# A minibinder against the bacterial ribonuclease P protein

Target sequence: MALKLFTIKKRSTFVMVRKLGSYIKGKNINVQILHNQNLEKSIGVGYTASKKIGNAVKRNKAKRIMRELARKIIINGKINSYYVLIAKSSLLDEKFSNLLIELKEKIND

Starting binder sequence: NLFSGEPLTEAEKETVMEIVDALIASMKRVVARLRREGKSEEEVQRVRQIFYAIIRALLERAEQ

In silico complex, binder last:
Amino acid sequence: MALKLFTIKKRSTFVMVRKLGSYIKGKNINVQILHNQNLEKSIGVGYTASKKIGNAVKRNKAKRIMRELARKIIINGKINSYYVLIAKSSLLDEKFSNLLIELKEKIND
Amino acid sequence: NLFSGEPLTEAEKETVMEIVDALIASMKRVVARLRREGKSEEEVQRVRQIFYAIIRALLERAEQ
Repeated sequence: MALKLFTIKKRSTFVMVRKLGSYIKGKNINVQILHNQNLEKSIGVGYTASKKIGNAVKRNKAKRIMRELARKIIINGKINSYYVLIAKSSLLDEKFSNLLIELKEKIND
Repeated sequence: NLFSGEPLTEAEKETVMEIVDALIASMKRVVARLRREGKSEEEVQRVRQIFYAIIRALLERAEQ
């Protein structure tokens, strides 16, 4: 279990994860993962939303949902890793319980 | 100038991104060769970490 989750803030970190990480497609959430980072047994989590979701209100809602998912699922992910969660347009129409199952399956591959 | 500490121009940032992409391609070739040679995953990960450190520094420099 990670000592803590922190939010990825730097664009350079998002670029690293995109270019160097693995990519897992999902129905409602895509995930980019980059392991073996020097994060003092923590996990960094980034949140992005597809432009297809809609306006800023909808995109911010998607990010809030993904933060809740991360607190429940990504906290049990691999330490010293970055996870970037990418909301697809269908996310806002999906039950939270189904999103939990989807995300858990993606990070346990 | 990458070494001066001054903010990079847009042309210099583009050059940094080209260097980053080249480093990633080189890392993939080196890792593939080490695995074909039967090197341990510990050795492979050590080499990847060297590349990651360089790439991270370049990306952070371009961000300034």

The target was the protein component of bacterial ribonuclease P, the enzyme that trims the 5′ leader from precursor tRNA. The site comprised a helical face carrying S12, V15, M16, K19 and L20, and a neighbouring loop carrying N36 and Q37.

The 64-residue binder met this site with two helices. Helix 1 set I24 against target K19 and L20, and its D21 formed a salt bridge with that lysine. Helix 2 ran from the target loop, which Q45 and Q49 contacted, along the helical face through Y52, I55, R56 and L59, to E63 beside target S12.

All structures and effects on binding described here came from computation, not measurement. Each round applied one edit to the running best, initially the starting binder.

## The target loop and the ends of the helical face

Round 1 made the edit Q45->L in helix 2, where the glutamine had hydrogen-bonded to target N36. The edit was predicted to improve binding and joined the running best. L45 rested against N36 without the hydrogen bond. An exposed polar bond competes with water, so nonpolar contact from a good helix former may have been worth more here.

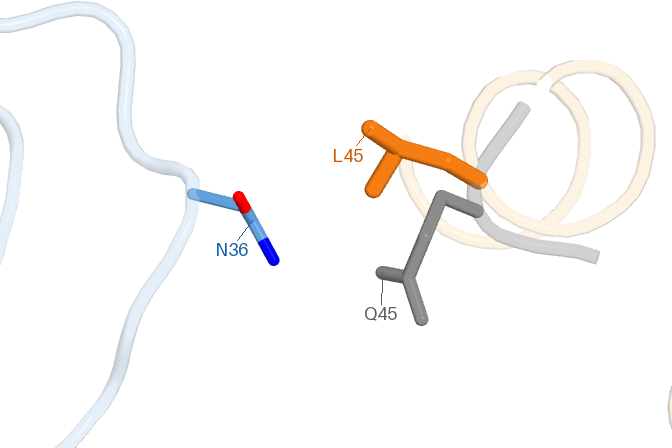
Binder Q45->L beside target N36, with the old side chain in gray, the new one in orange and the target in blue. In every panel, a dashed line is a polar contact in that particular model; the description keeps to bonds found in a majority of the models.

Round 2 tried I24->T in helix 1, where isoleucine had lain against target K19 and L20. Predicted binding was impaired, and I24 stayed. Threonine touched only L20, and its hydroxyl was probably a poor match for that hydrophobic neighbour.

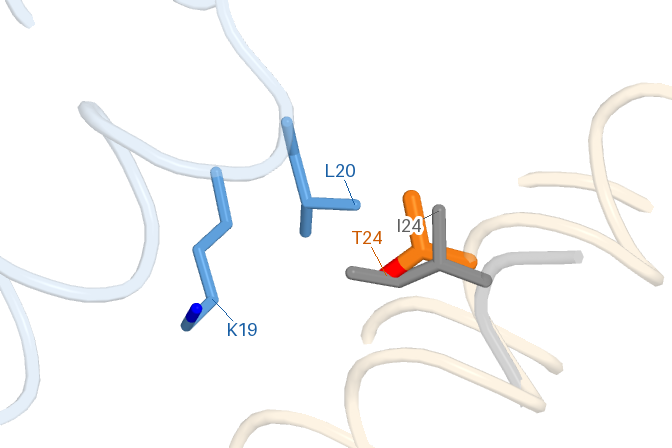
Binder I24->T with target K19 and L20.

In round 3, E63->D shortened a glutamate that had leaned on target S12 and hydrogen-bonded to its side chain and backbone. Computed binding was essentially unchanged, and E63 was retained. Aspartate preserved those contacts and added a salt bridge to target R11. Either acid apparently suited this spot, and the extra ion pair may have been too exposed to add much.

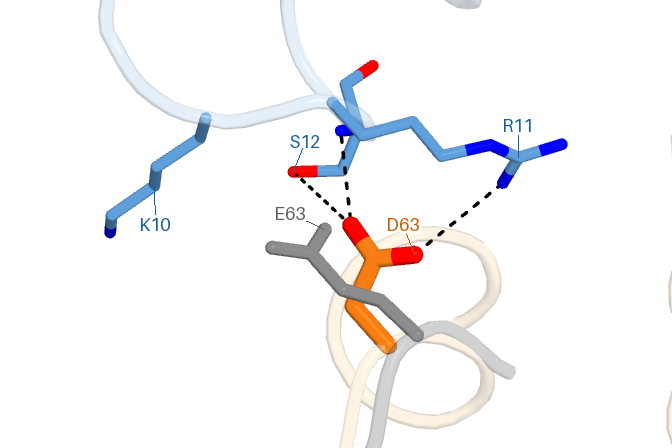
Binder E63->D near target K10, R11 and S12.

## The target's M16–Q37 junction and helical face

Round 4 reversed a charge with R56->E. The arginine had lain across target M16 and hydrogen-bonded to target Q37. This was predicted to impair binding severely, and the edit was dropped. Glutamate still touched M16 but lost Q37, while binder E63 gained contact with target R11. The missing bond, the shorter reach or the negative charge could each have contributed, and this round alone did not separate them.

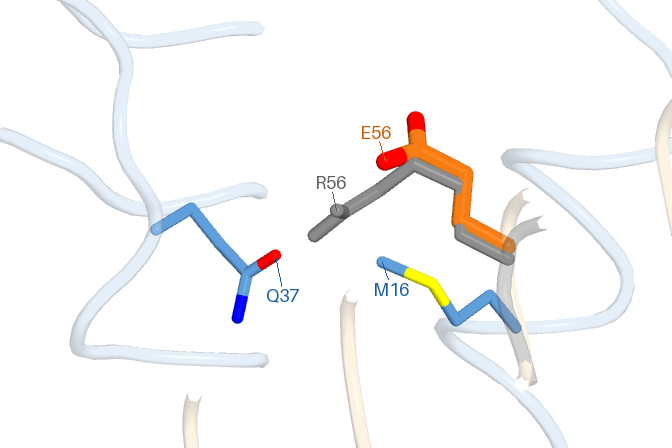
Binder R56->E with target M16 and Q37.

Round 5 made the opposite reversal, E63->R, at the residue bonded to target S12. Modelled binding was greatly impaired, so the glutamate remained. The arginine could not be placed reliably, leaving its contacts unknown. Repulsion from nearby target K10 and R11 was a plausible cause, consistent with the tolerance for aspartate.

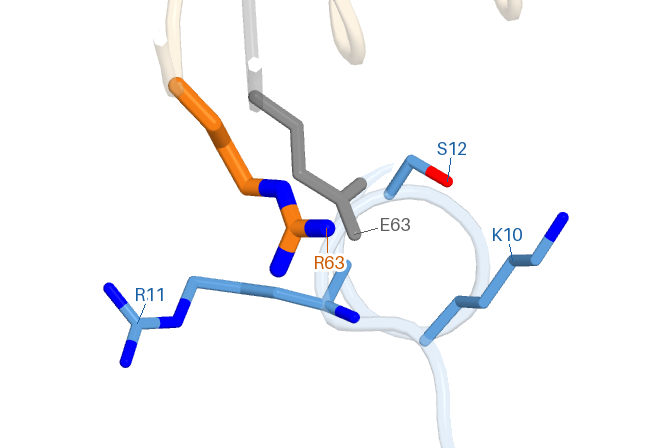
Binder E63->R near target K10, R11 and S12.

With I24->V, round 6 trimmed a carbon from the isoleucine touching target K19 and L20. The predicted effect was improved binding, and V24 was carried forward. Valine contacted only L20, and binder M27 now settled against that leucine too. The smaller side chain may have let helix 1 seat more closely. Because threonine is similar in size, staying nonpolar seemed to matter as well.

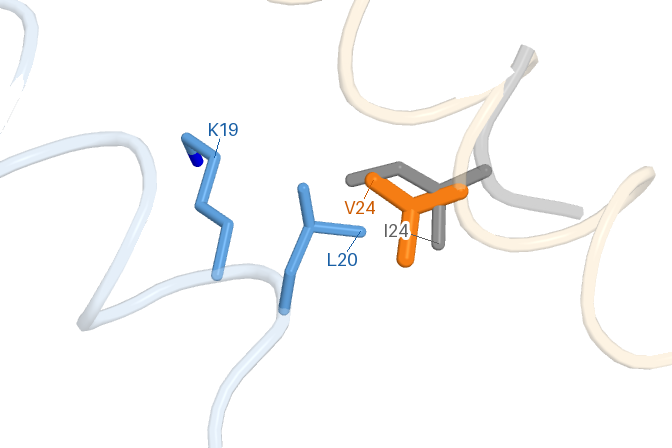
Binder I24->V with target K19 and L20.

Round 7 introduced L59->N where leucine had covered target S12, V15 and M16. A large impairment of binding was predicted, and L59 was kept. Asparagine reached only S12. The polar amide likely left the hydrophobic surface of V15 and M16 without a suitable partner.

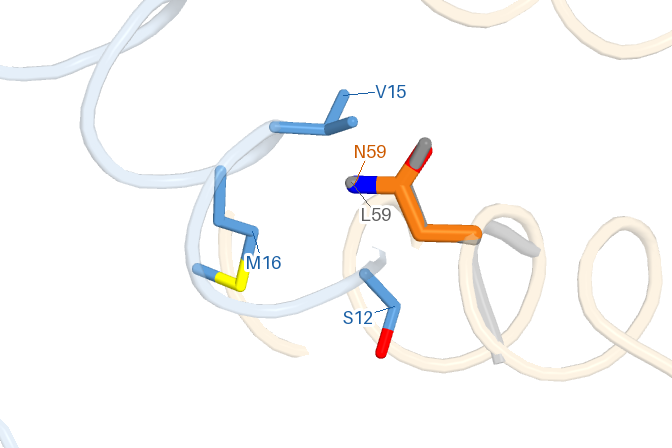
Binder L59->N with target S12, V15 and M16.

In round 8, Y52->I replaced a ring that had rested on target M16 and L20 in the running best. It was predicted to impair binding sharply and was discarded. Isoleucine held L20 but lost M16, and a new hydrogen bond from binder R48 to the backbone of target L20 did not compensate. A short, branched side chain probably could not span the patch as the ring had.

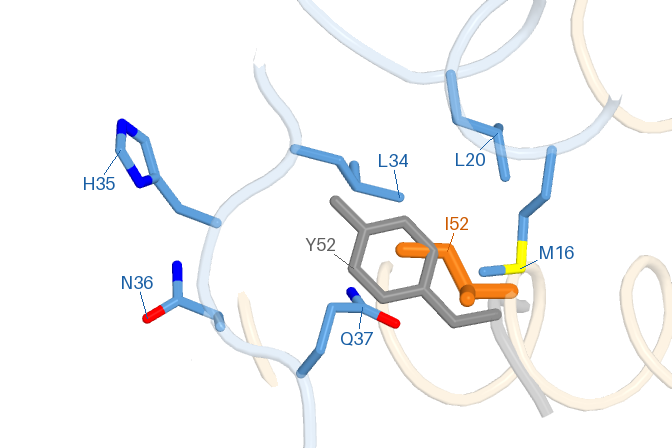
Binder Y52->I with target M16, L20 and L34 through Q37.

## The target loop and the margins of the site

Round 9 tested L45->D on the leucine lying against target N36. Binding was predicted to be impaired, so L45 stayed. Aspartate only grazed N36. Its charge and weak preference for helices may both have made it a poorer fit.

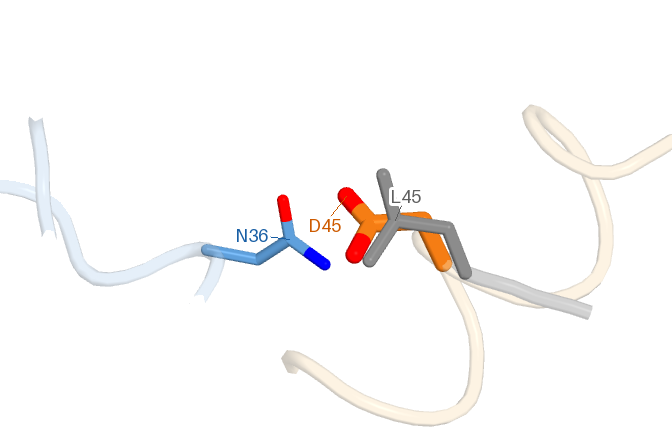
Binder L45->D beside target N36.

Round 10 applied R56->K to the arginine spanning target M16 and Q37. Predicted binding held about level, and the running best kept R56. Lysine retained M16 and lost the Q37 hydrogen bond, just as glutamate had. That bond therefore looked dispensable, and a long, positively charged side chain seemed the more important feature.

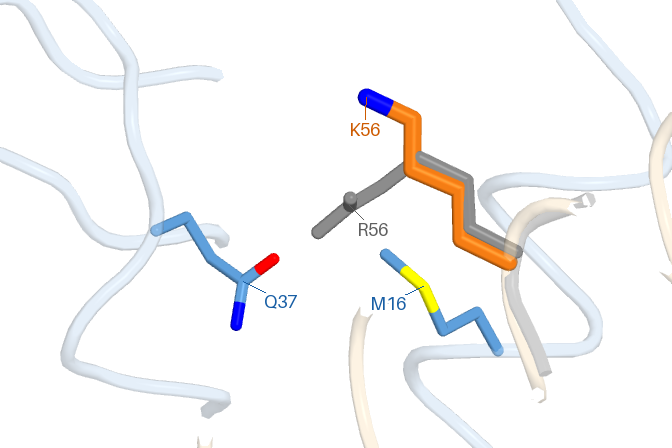
Binder R56->K with target M16 and Q37.

In round 11, K28->R changed a helix 1 lysine that had made no lasting contact with the target. No appreciable change in binding was predicted, and the edit was not adopted. Arginine reached the backbone of target K19 with a hydrogen bond, whose benefit was perhaps offset by the cost of fixing a flexible side chain in place.

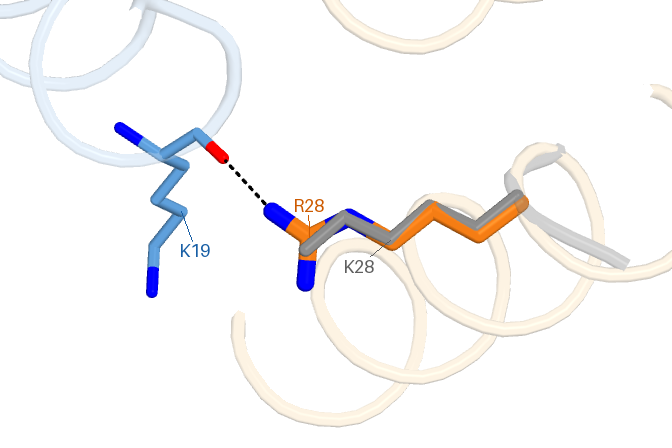
Binder K28->R near target K19.

Round 12 exchanged the leucine resting on target N36 through L45->N. This impaired computed binding and was set aside. Asparagine both touched N36 and hydrogen-bonded to it. Leucine had now outranked glutamine, aspartate and asparagine, suggesting that nonpolar packing or helix stability counted for more here than polar pairing.

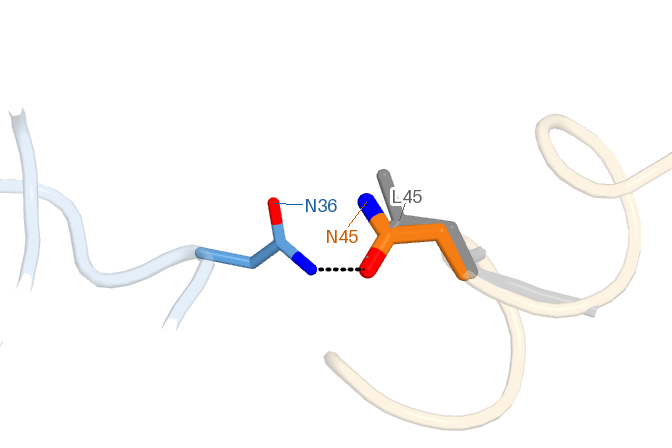
Binder L45->N beside target N36.

Round 13 made F51->Y, adding a hydroxyl to a helix 2 ring with no persistent target contact. The edit was predicted to improve binding and entered the running best. Tyrosine also stayed clear of the target, so the contacts did not explain the gain.

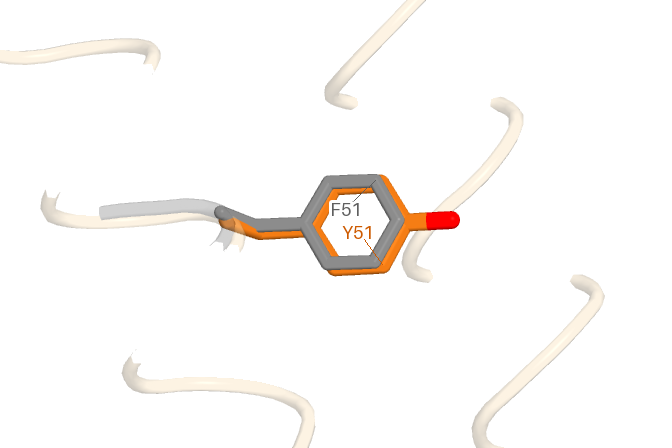
Binder F51->Y, with no target residue close enough to be drawn.

## The middle of binder helix 2

In round 14, R56->Y put a ring in place of the arginine contacting target M16 and Q37. The prediction was for impaired binding, and R56 remained. Tyrosine kept only M16, while binder E63 picked up target R11. Lysine had been tolerated, neutral tyrosine was unfavourable and glutamate much more so, which suggested a preference for positive charge. No acidic target partner appeared among the contacts, so its origin was unclear.

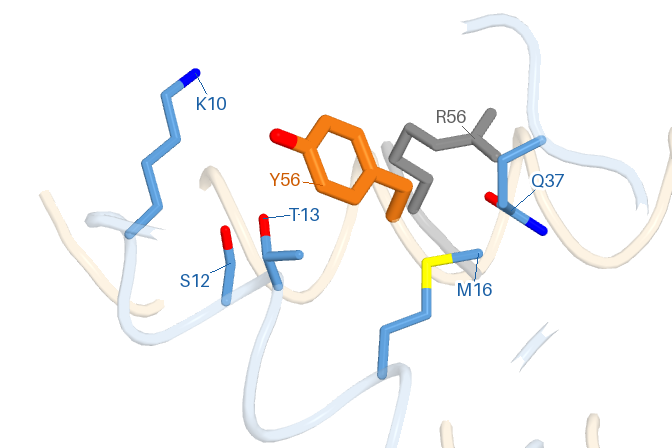
Binder R56->Y with target K10, S12, T13, M16 and Q37.

Round 15 tried R48->K at an arginine that had not consistently engaged the target in the running best. Modelled binding improved, and K48 was carried forward. Lysine formed no stable target contact either, leaving the result without a direct interface explanation.

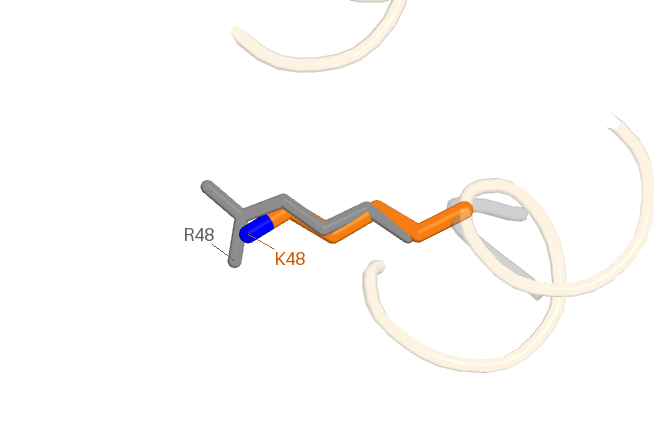
Binder R48->K, with no target residue near enough to show.

Round 16 enlarged a ring with Y52->W. By then the tyrosine lay against target M16, L20 and L34. Tryptophan was predicted to impair binding, so Y52 stayed. It kept those contacts and added target N36, but binder Q49 lost its hydrogen bond to the N36 backbone. The bulkier ring may have crowded the loop, whereas isoleucine had seemed too small for the patch.

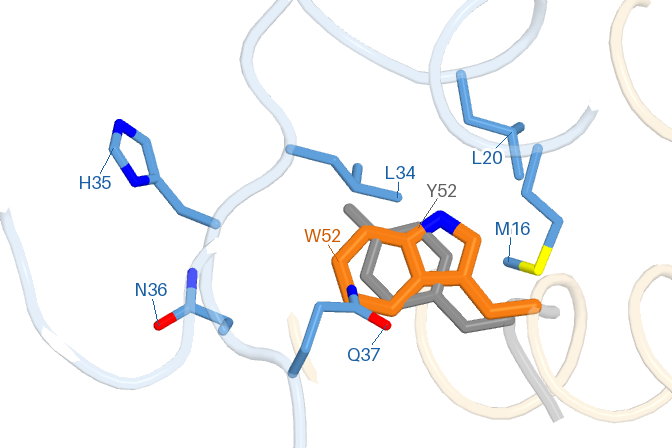
Binder Y52->W with target M16, L20 and L34 through Q37.

## The S12 and L20 ends of the target helix

Round 17 repeated E63->D on the updated running best, where glutamate hydrogen-bonded to target S12. Predicted binding again scarcely moved, and E63 was retained. Aspartate sat against S12 and bonded to its backbone, this time without the salt bridge to target R11. Negative charge seemed to matter more than the exact bonding pattern.

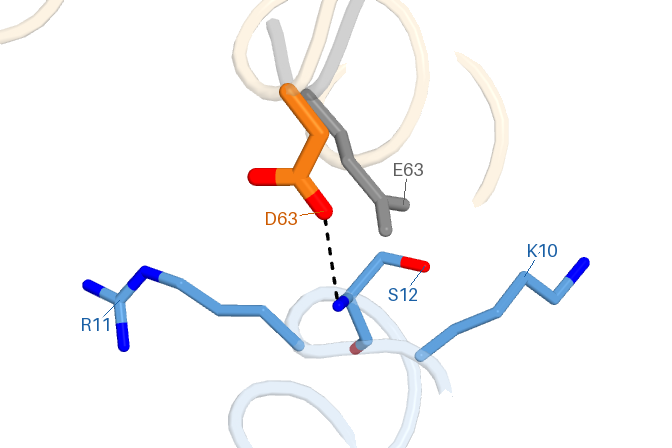
Binder E63->D near target K10, R11 and S12.

In round 18, V24->I restored the starting residue where valine had touched target L20. The reversal was predicted to impair binding, and V24 stayed. Isoleucine regained target K19, but binder V20 lost contact with K19 and binder M27 with target L20. This mirrored round 6 and supported the inference that extra bulk here held neighbouring side chains off the target.

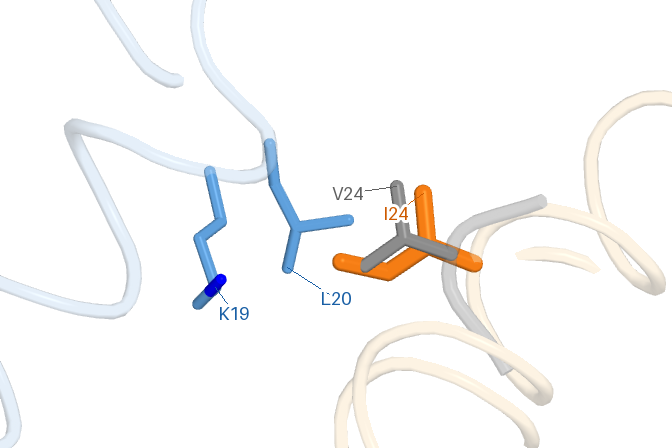
Binder V24->I with target K19 and L20.

## The whole interface

The best design overall emerged from round 15 and carried Q45->L, I24->V, F51->Y and R48->K. Together these edits were predicted to improve binding greatly over the start, and the interface was modelled with confidence.

Final binder sequence: NLFSGEPLTEAEKETVMEIVDALVASMKRVVARLRREGKSEEEVLRVKQIYYAIIRALLERAEQ

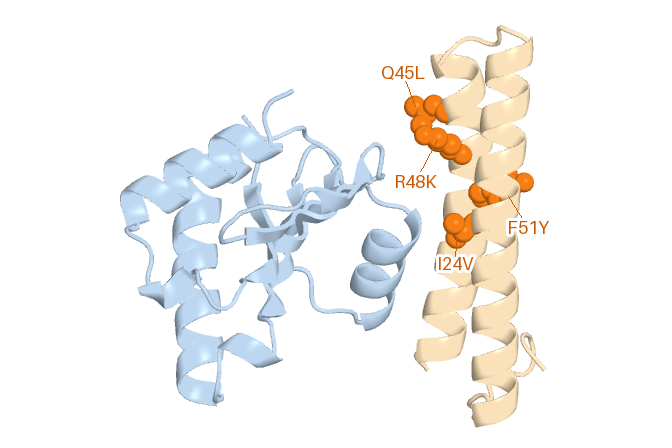
The final complex, with the target in pale blue, the binder in pale orange and side chains that differ from the start as orange spheres.

The predictions favoured a binder that covered target V15, M16 and L20 with well-sized hydrophobic groups. That meant leucine at binder position 59, tyrosine at 52 and a small nonpolar valine at 24, with M27 and I55 also meeting target L20. Toward the loop, they favoured leucine at 45 and arginine or lysine at 56, while position 63 suited either acid beside target S12. Y51 and K48 were preferred without evident target contacts.

Other contacts in the final model went untested. Binder M17, V20 and D21 gathered around target K19, binder E60 formed a salt bridge with target K10, and binder Q49 bonded to the backbone of target N36.

The predictions disfavoured polar replacements at binder positions 24, 45 and 59, extra bulk at 24 or 52, and tyrosine at 56. The largest predicted penalties came from asparagine at 59, isoleucine at 52 and charge reversal at 56 or 63.